Designing a nanobody against a flavin reductase

The target is a flavin reductase from Actinomycetes, possibly one domain of the full protein. Its binding site combines a helix near the N-terminus, several strands and neighbouring loops.

Target sequence: MTQDTGVTLDSYGLRRIFGLFATGVTVITSIGSDGNWIGKTVNSFTSVSLAPPRVLFCVHQDSPMLHVLRERRVFAVNILEEGQEGVSRAFASRNGPRFGATECSTGDTGVPILNEALGFLECHVVAEHDGGDHAIVIGQVARVGRLRGERPLTFFNSAHTRLIS

Starting nanobody: QVQLVESGGGLVQAGGSLRLSCAASGATFSLFDMTWFRQAPGKEREFVAAVDYTGSSTTYLPSVKGRFTISRDNAKNTVYLQMSSLKPEDTAVYYCGGIDVDNLPLGDEPDYWGQGTQVTVSS

The two are predicted to dock like this:
């Protein structure tokens, strides 16, 4: 017996179901060969391994971020703090403010680290896998830090939200 | 800078047809899933239709399925909503929305919105 849930197997329907899985929000940051910083909001971040220390995230196959990662092979994961919805939207938008409106430090690899984030992981790319319309990027963690705040920015039901303490 | 501009709205009698257009500028249009939403007076904005960035996958609000067709022309950076068999209940401001495919799975809400075009269906 099958049940019709009213959600179709298409791009819009899949996004609605994916939004039921509550996540944190991250900004992936890197630096291009031209010396310019790049950032991209994702919520696909996942831990992969402790030994060696590895993480993953996904970006679209045509994303400018993927081009940078193929060349420079360095990035940081910036785990957003609950007050950073504006930062999340800015790095998800092609129209949003760039790094000039966001306080950053420079990591050991030259990548920007967002000073107001909850914490960060500085990584090297070790693998890229075909995920379909997105690539899966595997990074090896070289450095980590706890920065500011107590609670994460979260994403649930297709919206930014906060944890209830 | 990404901008979306709707056109083609107007006054039409029940049973009639209209074709809405949404012209996109400022970024690579082929990286967006395109959507139409509508908002009737006193109501919340509601989803109407979507077409993915390839043009191959479409989604419709059940009440418009079979009457409305969404399509896109990537060479012209334009998405269309062909509306047929219009009913007074279809009266609303229609908004074009763009979802950046690189934002998957952040949500189903458009990252970019147009200013809207009025559709009025008289009985």
């Amino acid at each position: 017996m099958t049940q019709d849930t009213g959600v179709t197997l298409d791009s819009y329907g899949l996004r609605r179901i994916f939004g039921l899985f509550a996540t944190g929000v991250t900004v992936i940051t890197s630096i291009g060969s031209d010396g310019n910083w790049i950032g991209k909001t994702v919520n696909s971040f996942t831990s992969v391994s402790l030994a060696p220390p590895r993480v993953l995230f996904c970006v679209h196959q045509d994303s400018p971020m993927l081009h940078v990662l193929r060349e420079r092979r360095v990035f940081a994961v910036n785990i957003l703090e609950e007050g950073q919805e504006g930062v999340s939207r800015a790095f998800a938008s092609r129209n949003g403010p760039r790094f000039g409106a966001t306080e950053c430090s420079t990591g050991d690899t030259g990548v920007p680290i967002l000073n107001e984030a909850l914490g960060f992981l500085e990584c090297h790319v070790v693998a890229e896998h075909d995920g379909g319309d997105h690539a899966i990027v595997i990074g090896q963690v070289a450095r980590v830090g706890r920065l500011r705040g107590e609670r994460p920015l979260t994403f649930f039901n297709s919206a930014h939200t906060r944890l209830i303490s | 800078q990404v901008q979306l501009v709707e056109s083609g709205g107007g006054l039409v009698q029940a049973g009639g047809s209209l074709r809405l257009s949404c012209a996109a500028s400022g970024a690579t249009f082929s990286l967006f899933d395109m959507t139409w939403f509508r908002q009737a007076p006193g109501k919340e904005r509601e989803f109407v239709a979507a077409v993915d960035y390839t043009g191959s996958s479409t989604t419709y609000l059940p009440s418009v399925k079979g009457r409305f067709t969404i399509s896109r022309d990537n060479a012209k950076n334009t998405v269309y909503l062909q509306m047929s068999s219009l009913k007074p209940e279809d009266t609303a401001v229609y908004y074009c929305g763009g979802i950046d495919v690189d934002n998957l799975p952040l949500g189903d809400e458009p990252d970019y919105w147009g200013q809207g075009t009025q559709v009025t269906v008289s009985s």

Each chain is numbered sequentially, without an antibody numbering scheme. Every structure and outcome here is computed, and none is measured.

The binder's CDR3 initially makes most of the contacts, reaching from the target's helical Y12, R15 and F18 to its strand residues K40, T41 and F155 and loop residue R94. Each candidate carries replacements in the binder and is compared with the template, the best design so far.

Could you tell me whether A27D+F32Y+P105S+G107L improves affinity for the target?

Prediction: No, affinity is steady. In CDR1, position 27 loses a faint touch on target R94, and Y32 only grazes that residue. In CDR3, S105 stays against target F18 and hydrogen-bonds to target N43, while L107 remains peripheral. Gains and losses may cancel, and the starting design remains the template.

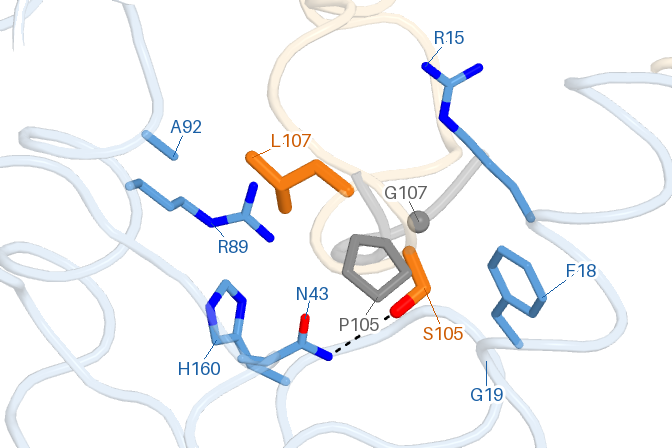
P105S and G107L near target R15, F18, N43 and A92, with old side chains gray, new ones orange and target residues blue. Here and below, any dashes link polar atoms that lie close in one sampled model; some don't hold up in repeat predictions, and the text doesn't count them.

What does D100W do to affinity?

Prediction: It reduces it sharply, and the complex cannot be modelled reliably. D100 in CDR3 forms a salt bridge with target R94. Tryptophan removes the negative charge and adds considerable bulk, either of which could explain the decline.

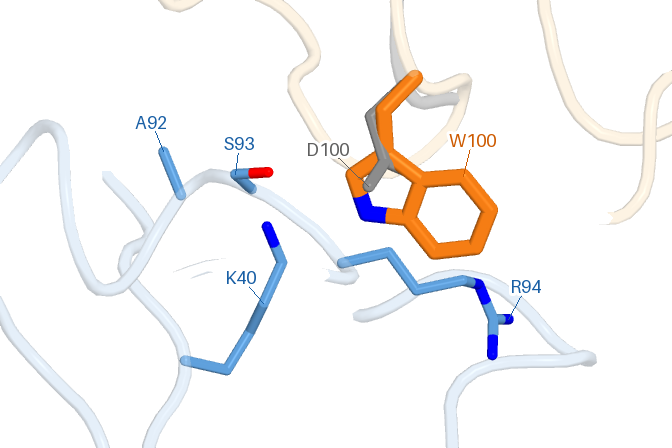
D100W with target K40, A92, S93 and R94.

What is your verdict on P105Q: a help, a hindrance or neither for binding?

Prediction: A hindrance. Proline rests against target F18 and N43, whereas glutamine keeps only F18. The binder's D102 also loses its backbone hydrogen bond to target K40, so a longer polar side chain may unsettle the loop.

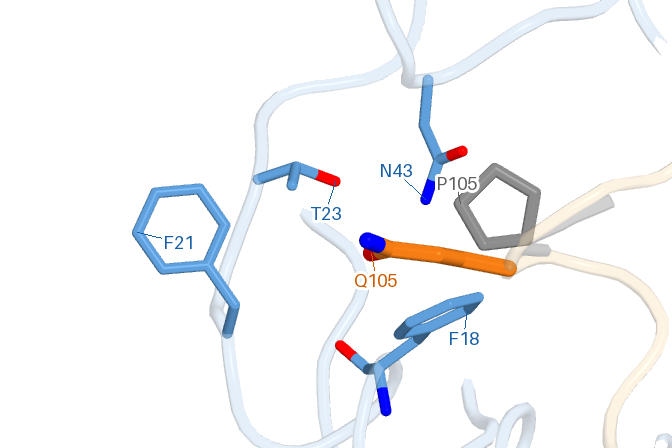
P105Q with target F18, F21, T23 and N43.

Does V101L+L104H+G107I+Y112Q gain or lose affinity relative to the template?

Prediction: It loses a great deal, with no dependable binding arrangement. In the template's CDR3, V101 meets target H60, L104 lies against target R15, F18 and H134, and Y112 hydrogen-bonds to the backbone of target R94. With these and G107 changed together, no single replacement can be blamed.

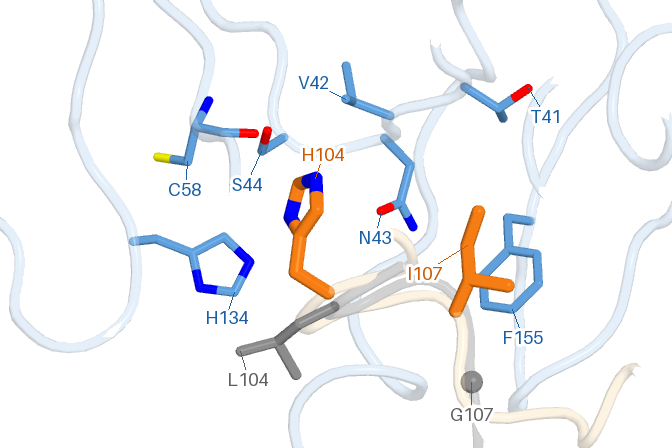
L104H and G107I with target T41, V42, N43, H134 and F155.

If we introduce D108N, should we expect the binder to improve?

Prediction: No, expect a decline. D108 in CDR3 contacts target Y12 and R16 and hydrogen-bonds to target S158. Neutral asparagine lies against target R15 and R16 but gives up Y12 and the hydrogen bond, which may account for the drop.

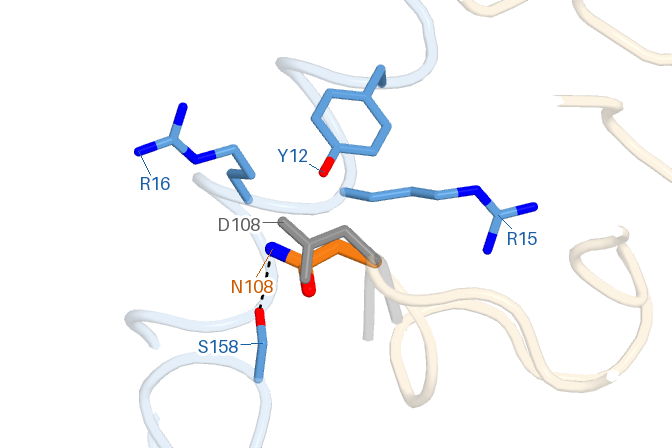
D108N with target Y12, R15, R16 and S158.

Does L104Q bind less well than the template?

Prediction: No, about as well. The side chain leaves target R15, F18 and H134 for target V42, hydrogen-bonding to the target's backbone at N43, S44 and C58. These polar contacts appear to offset the lost hydrophobic ones, but the template stays unchanged.

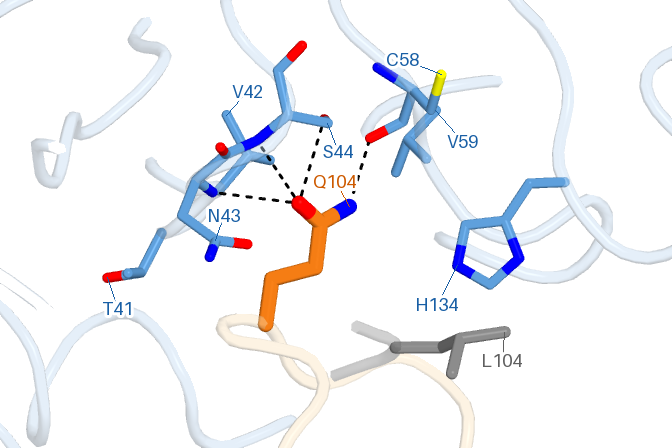
L104Q near target V42, N43, S44 and C58, with the old binder laid onto the new pose.

Can you say whether N103S improves affinity?

Prediction: No, affinity drops steeply, and the binder's placement becomes uncertain. N103 in CDR3 hydrogen-bonds to target K40 and to the backbone of target A92. Serine is also polar, but is probably too short to bridge them.

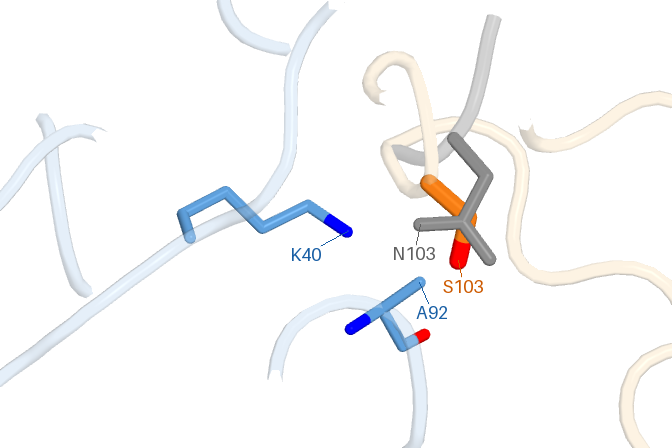
N103S near target K40 and A92, with the variant laid onto the earlier design's pose.

What does L106F do to affinity for the target?

Prediction: It raises it, and this candidate becomes the template. Phenylalanine in this CDR3 position meets the same target residues as leucine, T41, N43 and F155, so its broad ring may simply fill the hollow better. Nearby, the binder's D102 trades its backbone hydrogen bond to target K40 for a salt bridge.

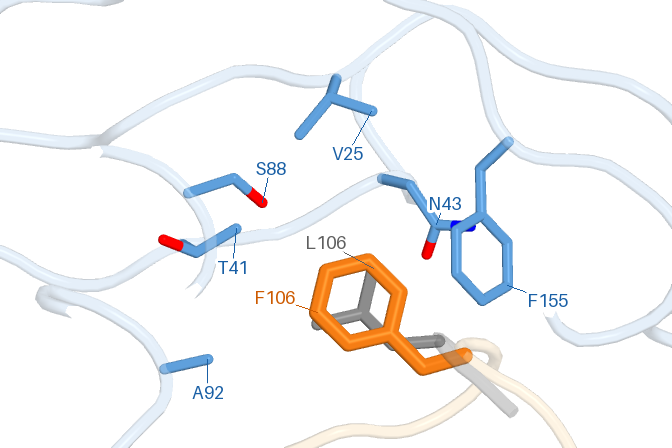
L106F with target V25, T41, N43 and F155.

Is P105G a help, a hindrance or neither for binding?

Prediction: Neither, really. Glycine gives up proline's contact with target F18 but has a free backbone NH and forms a backbone hydrogen bond with target N43. The binder's F106 also reaches target V25 and V42. Small residues seem better tolerated here than glutamine, though the template keeps proline.

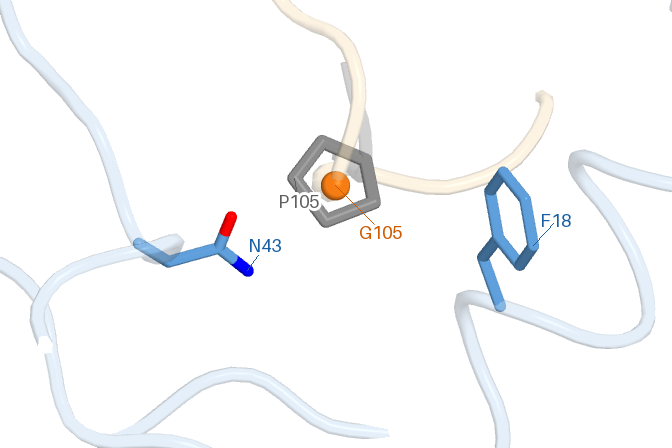
P105G with target F18 and N43.

Relative to the template, does L104S gain or lose affinity?

Prediction: It loses affinity. Serine leaves target R15 and H134, touches target V42 and hydrogen-bonds to target N43. Glutamine made a similar move on the earlier template without a predicted penalty, but serine does not reach target S44 or C58 and may compensate less fully.

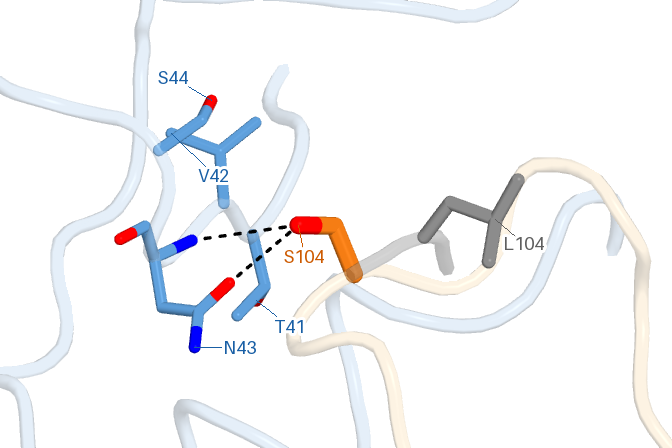
L104S near target T41, V42, N43 and S44, with the old binder laid onto the new pose.

Should we expect D100Y+F106W+D108E+Y112N to improve the binder?

Prediction: No, expect a severe decline, with no trustworthy model of the complex. These CDR3 replacements remove the charge paired with target R94, enlarge the ring beside target F155, lengthen the acid near target R16 and shorten residue 112. Losing D100 is a plausible contributor, given D100W, but it is not isolated here.

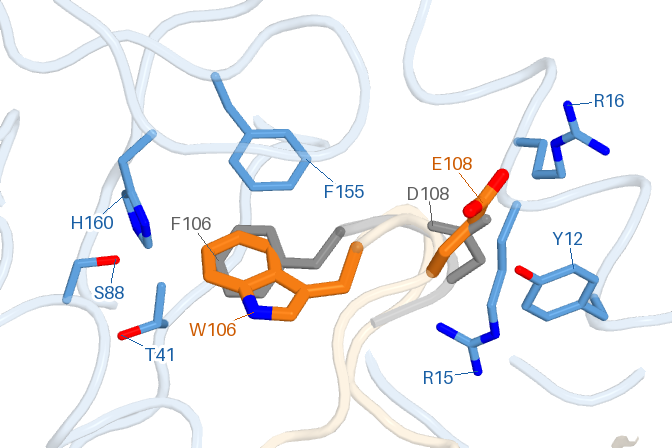
F106W and D108E with target Y12, R16, T41 and F155.

Does L104I bind the target less well than the template?

Prediction: Yes, less well. Isoleucine stays by target H134, adding a backbone hydrogen bond, but loses target R15. The binder's D108 also loses its hydrogen bond to target Y12 and salt bridge to target R16. Branching close to the backbone may suit this position poorly, even with hydrophobicity preserved.

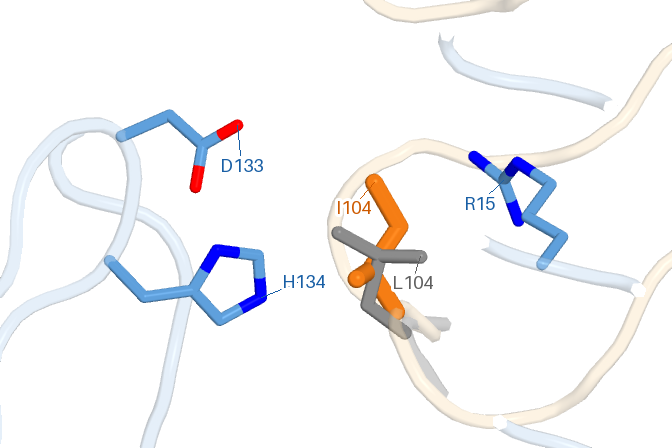
L104I with target R15, D133 and H134.

Could you tell me whether D52N+L104F+P105G+G107S improves affinity?

Prediction: Yes, affinity improves, and all four replacements enter the template. CDR3 rearranges: F104 occupies the hollow lined by target V25, T41, V42, N43 and F155, while F106 moves over to target F18 and H134. G105 makes only light contact, S107 keeps the backbone hydrogen bond to target R15, and N52 in CDR2 still just brushes target S11. Seating both rings is a plausible benefit, but no replacement can claim the gain alone.

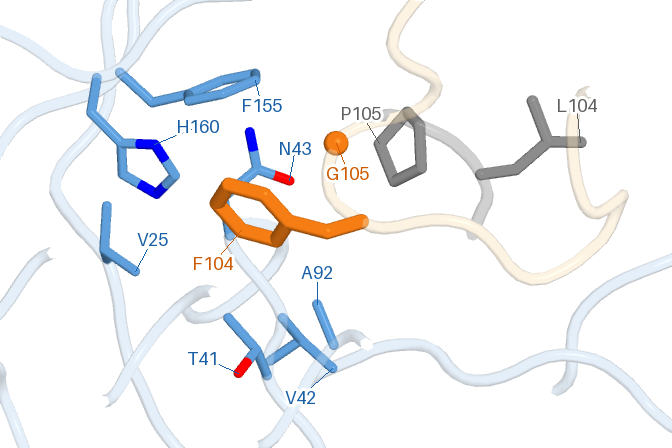
L104F and P105G near target V25, T41, N43 and F155, with the old binder laid onto the new pose.

What effect does F106M have on affinity?

Prediction: It reduces it greatly. Methionine abandons target F18 and H134 for target N43 and F155, and the binder's F104 loses target V25. The binder's D102 also loses its salt bridge to target K40. A flexible side chain apparently cannot hold the arrangement that the ring supports.

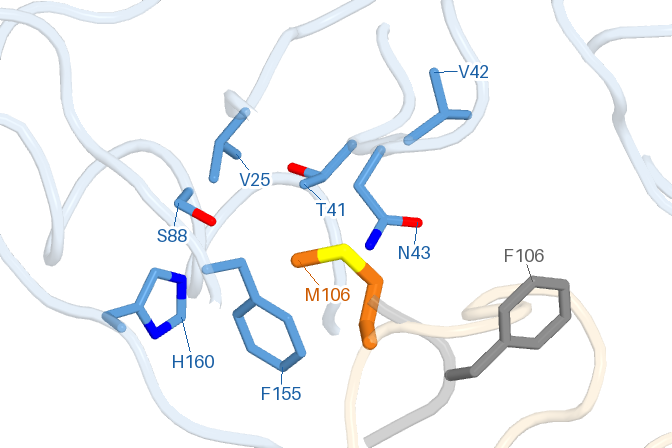
F106M near target V25, N43 and F155, with the old binder laid onto the new pose.

What is your verdict on S107R for binding: help, hindrance or neither?

Prediction: A hindrance. Arginine keeps the backbone hydrogen bond to target R15 and adds contact with target F155, but the binder's A50 and I99 lose target Y12. A long, positive side chain near the target's arginines may shift the binder away from the helix.

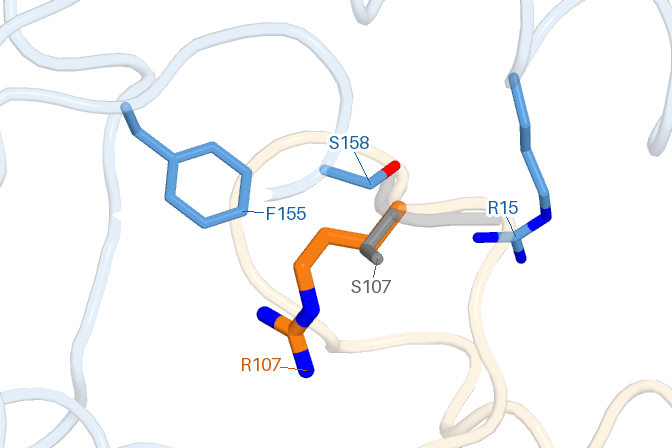
S107R with target R15, F155 and S158.

Does D108A gain or lose affinity against the template?

Prediction: It gains affinity and becomes the template. Alanine keeps the contacts with target Y12 and R16 and the backbone hydrogen bond to target S158, giving up the side-chain bond to S158. The contacts alone do not explain the gain. Alanine may avoid the cost of burying a polar group while retaining Y12, which asparagine lost.

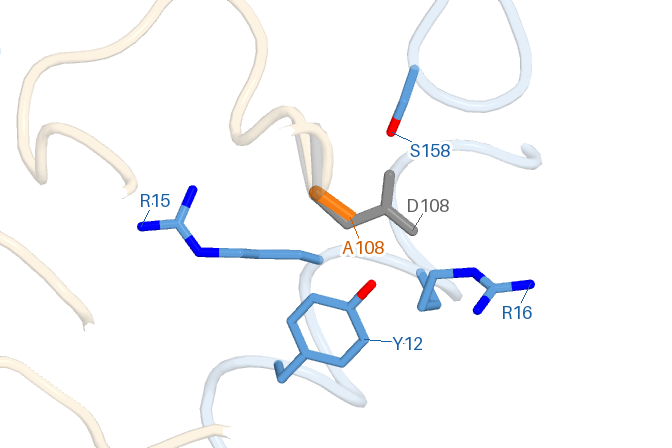
D108A with target Y12, R15, R16 and S158.

If we introduce I99A, should we expect improvement?

Prediction: No, expect a large decline. I99 in CDR3 lies against target Y12 and R15, whereas alanine only skims R15. The binder's T59 and A108 lose target Y12 too, suggesting that isoleucine's bulk supports the whole cluster around this tyrosine.

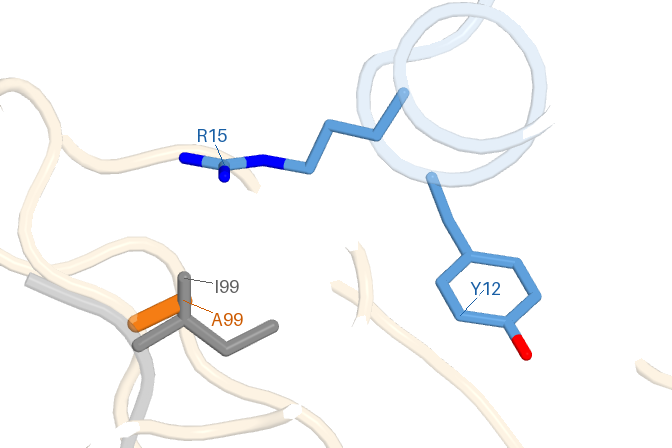
I99A with target Y12 and R15.

Does A108G bind less well than the template?

Prediction: Yes, far less well. Glycine keeps the backbone hydrogen bond to target S158 but loses target Y12 and R16, and the binder's I99 also parts from Y12. Alanine's methyl group probably both fills a small space and restrains the loop.

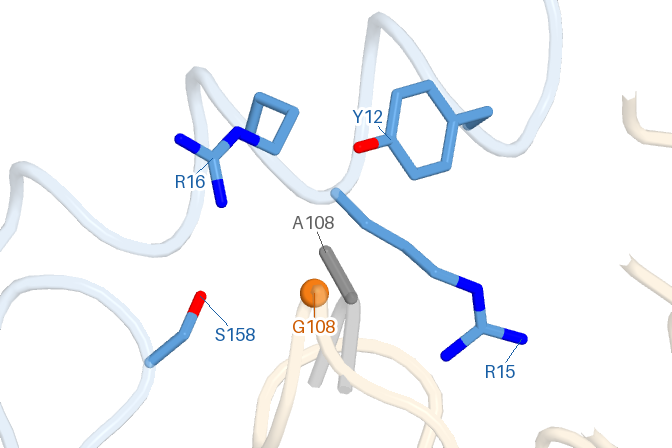
A108G with target Y12, R15, R16 and S158.

The best design overall carries D52N+L104F+P105G+L106F+G107S+D108A. It is predicted to bind far better than the starting nanobody, and its interface is modelled with confidence.

Final nanobody: QVQLVESGGGLVQAGGSLRLSCAASGATFSLFDMTWFRQAPGKEREFVAAVNYTGSSTTYLPSVKGRFTISRDNAKNTVYLQMSSLKPEDTAVYYCGGIDVDNFGFSAEPDYWGQGTQVTVSS

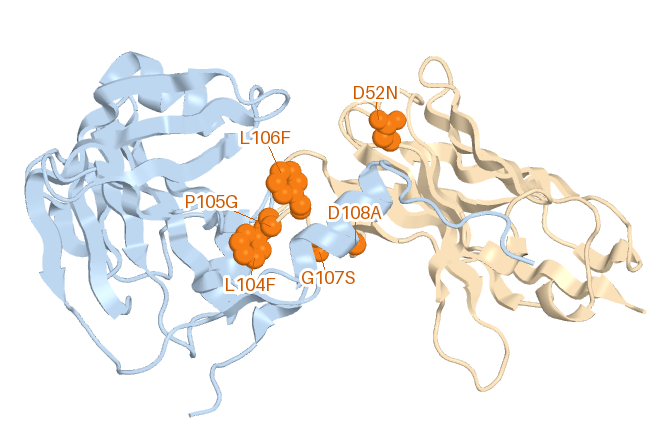
The whole final complex, with the target pale blue, the binder pale orange and side chains that differ from the start as orange spheres.

The predictions favor a CDR3 that presents two aromatic rings: F104 in the hollow around target V25, T41 and F155, and F106 against target F18 and H134. Glycine at 105 and serine at 107 accompany this arrangement. At the target's helix, they favor a bulky hydrophobic I99 and a compact A108, which surround target Y12 together with the binder's F47, A50 and T59.

Among polar positions, the predictions favor an acid at 100 for target R94 and asparagine at 103, which ends up hydrogen-bonded to target R15. The binder's D33 and D102 pair with target R15 and K40, although neither position is varied.

The replacements to avoid, on these predictions, are those that shorten 99 or 103, strip 108 to glycine or make it asparagine, put tryptophan at 100, use serine or isoleucine at 104, swap the ring at 106 for methionine, or place glutamine at 105 or arginine at 107.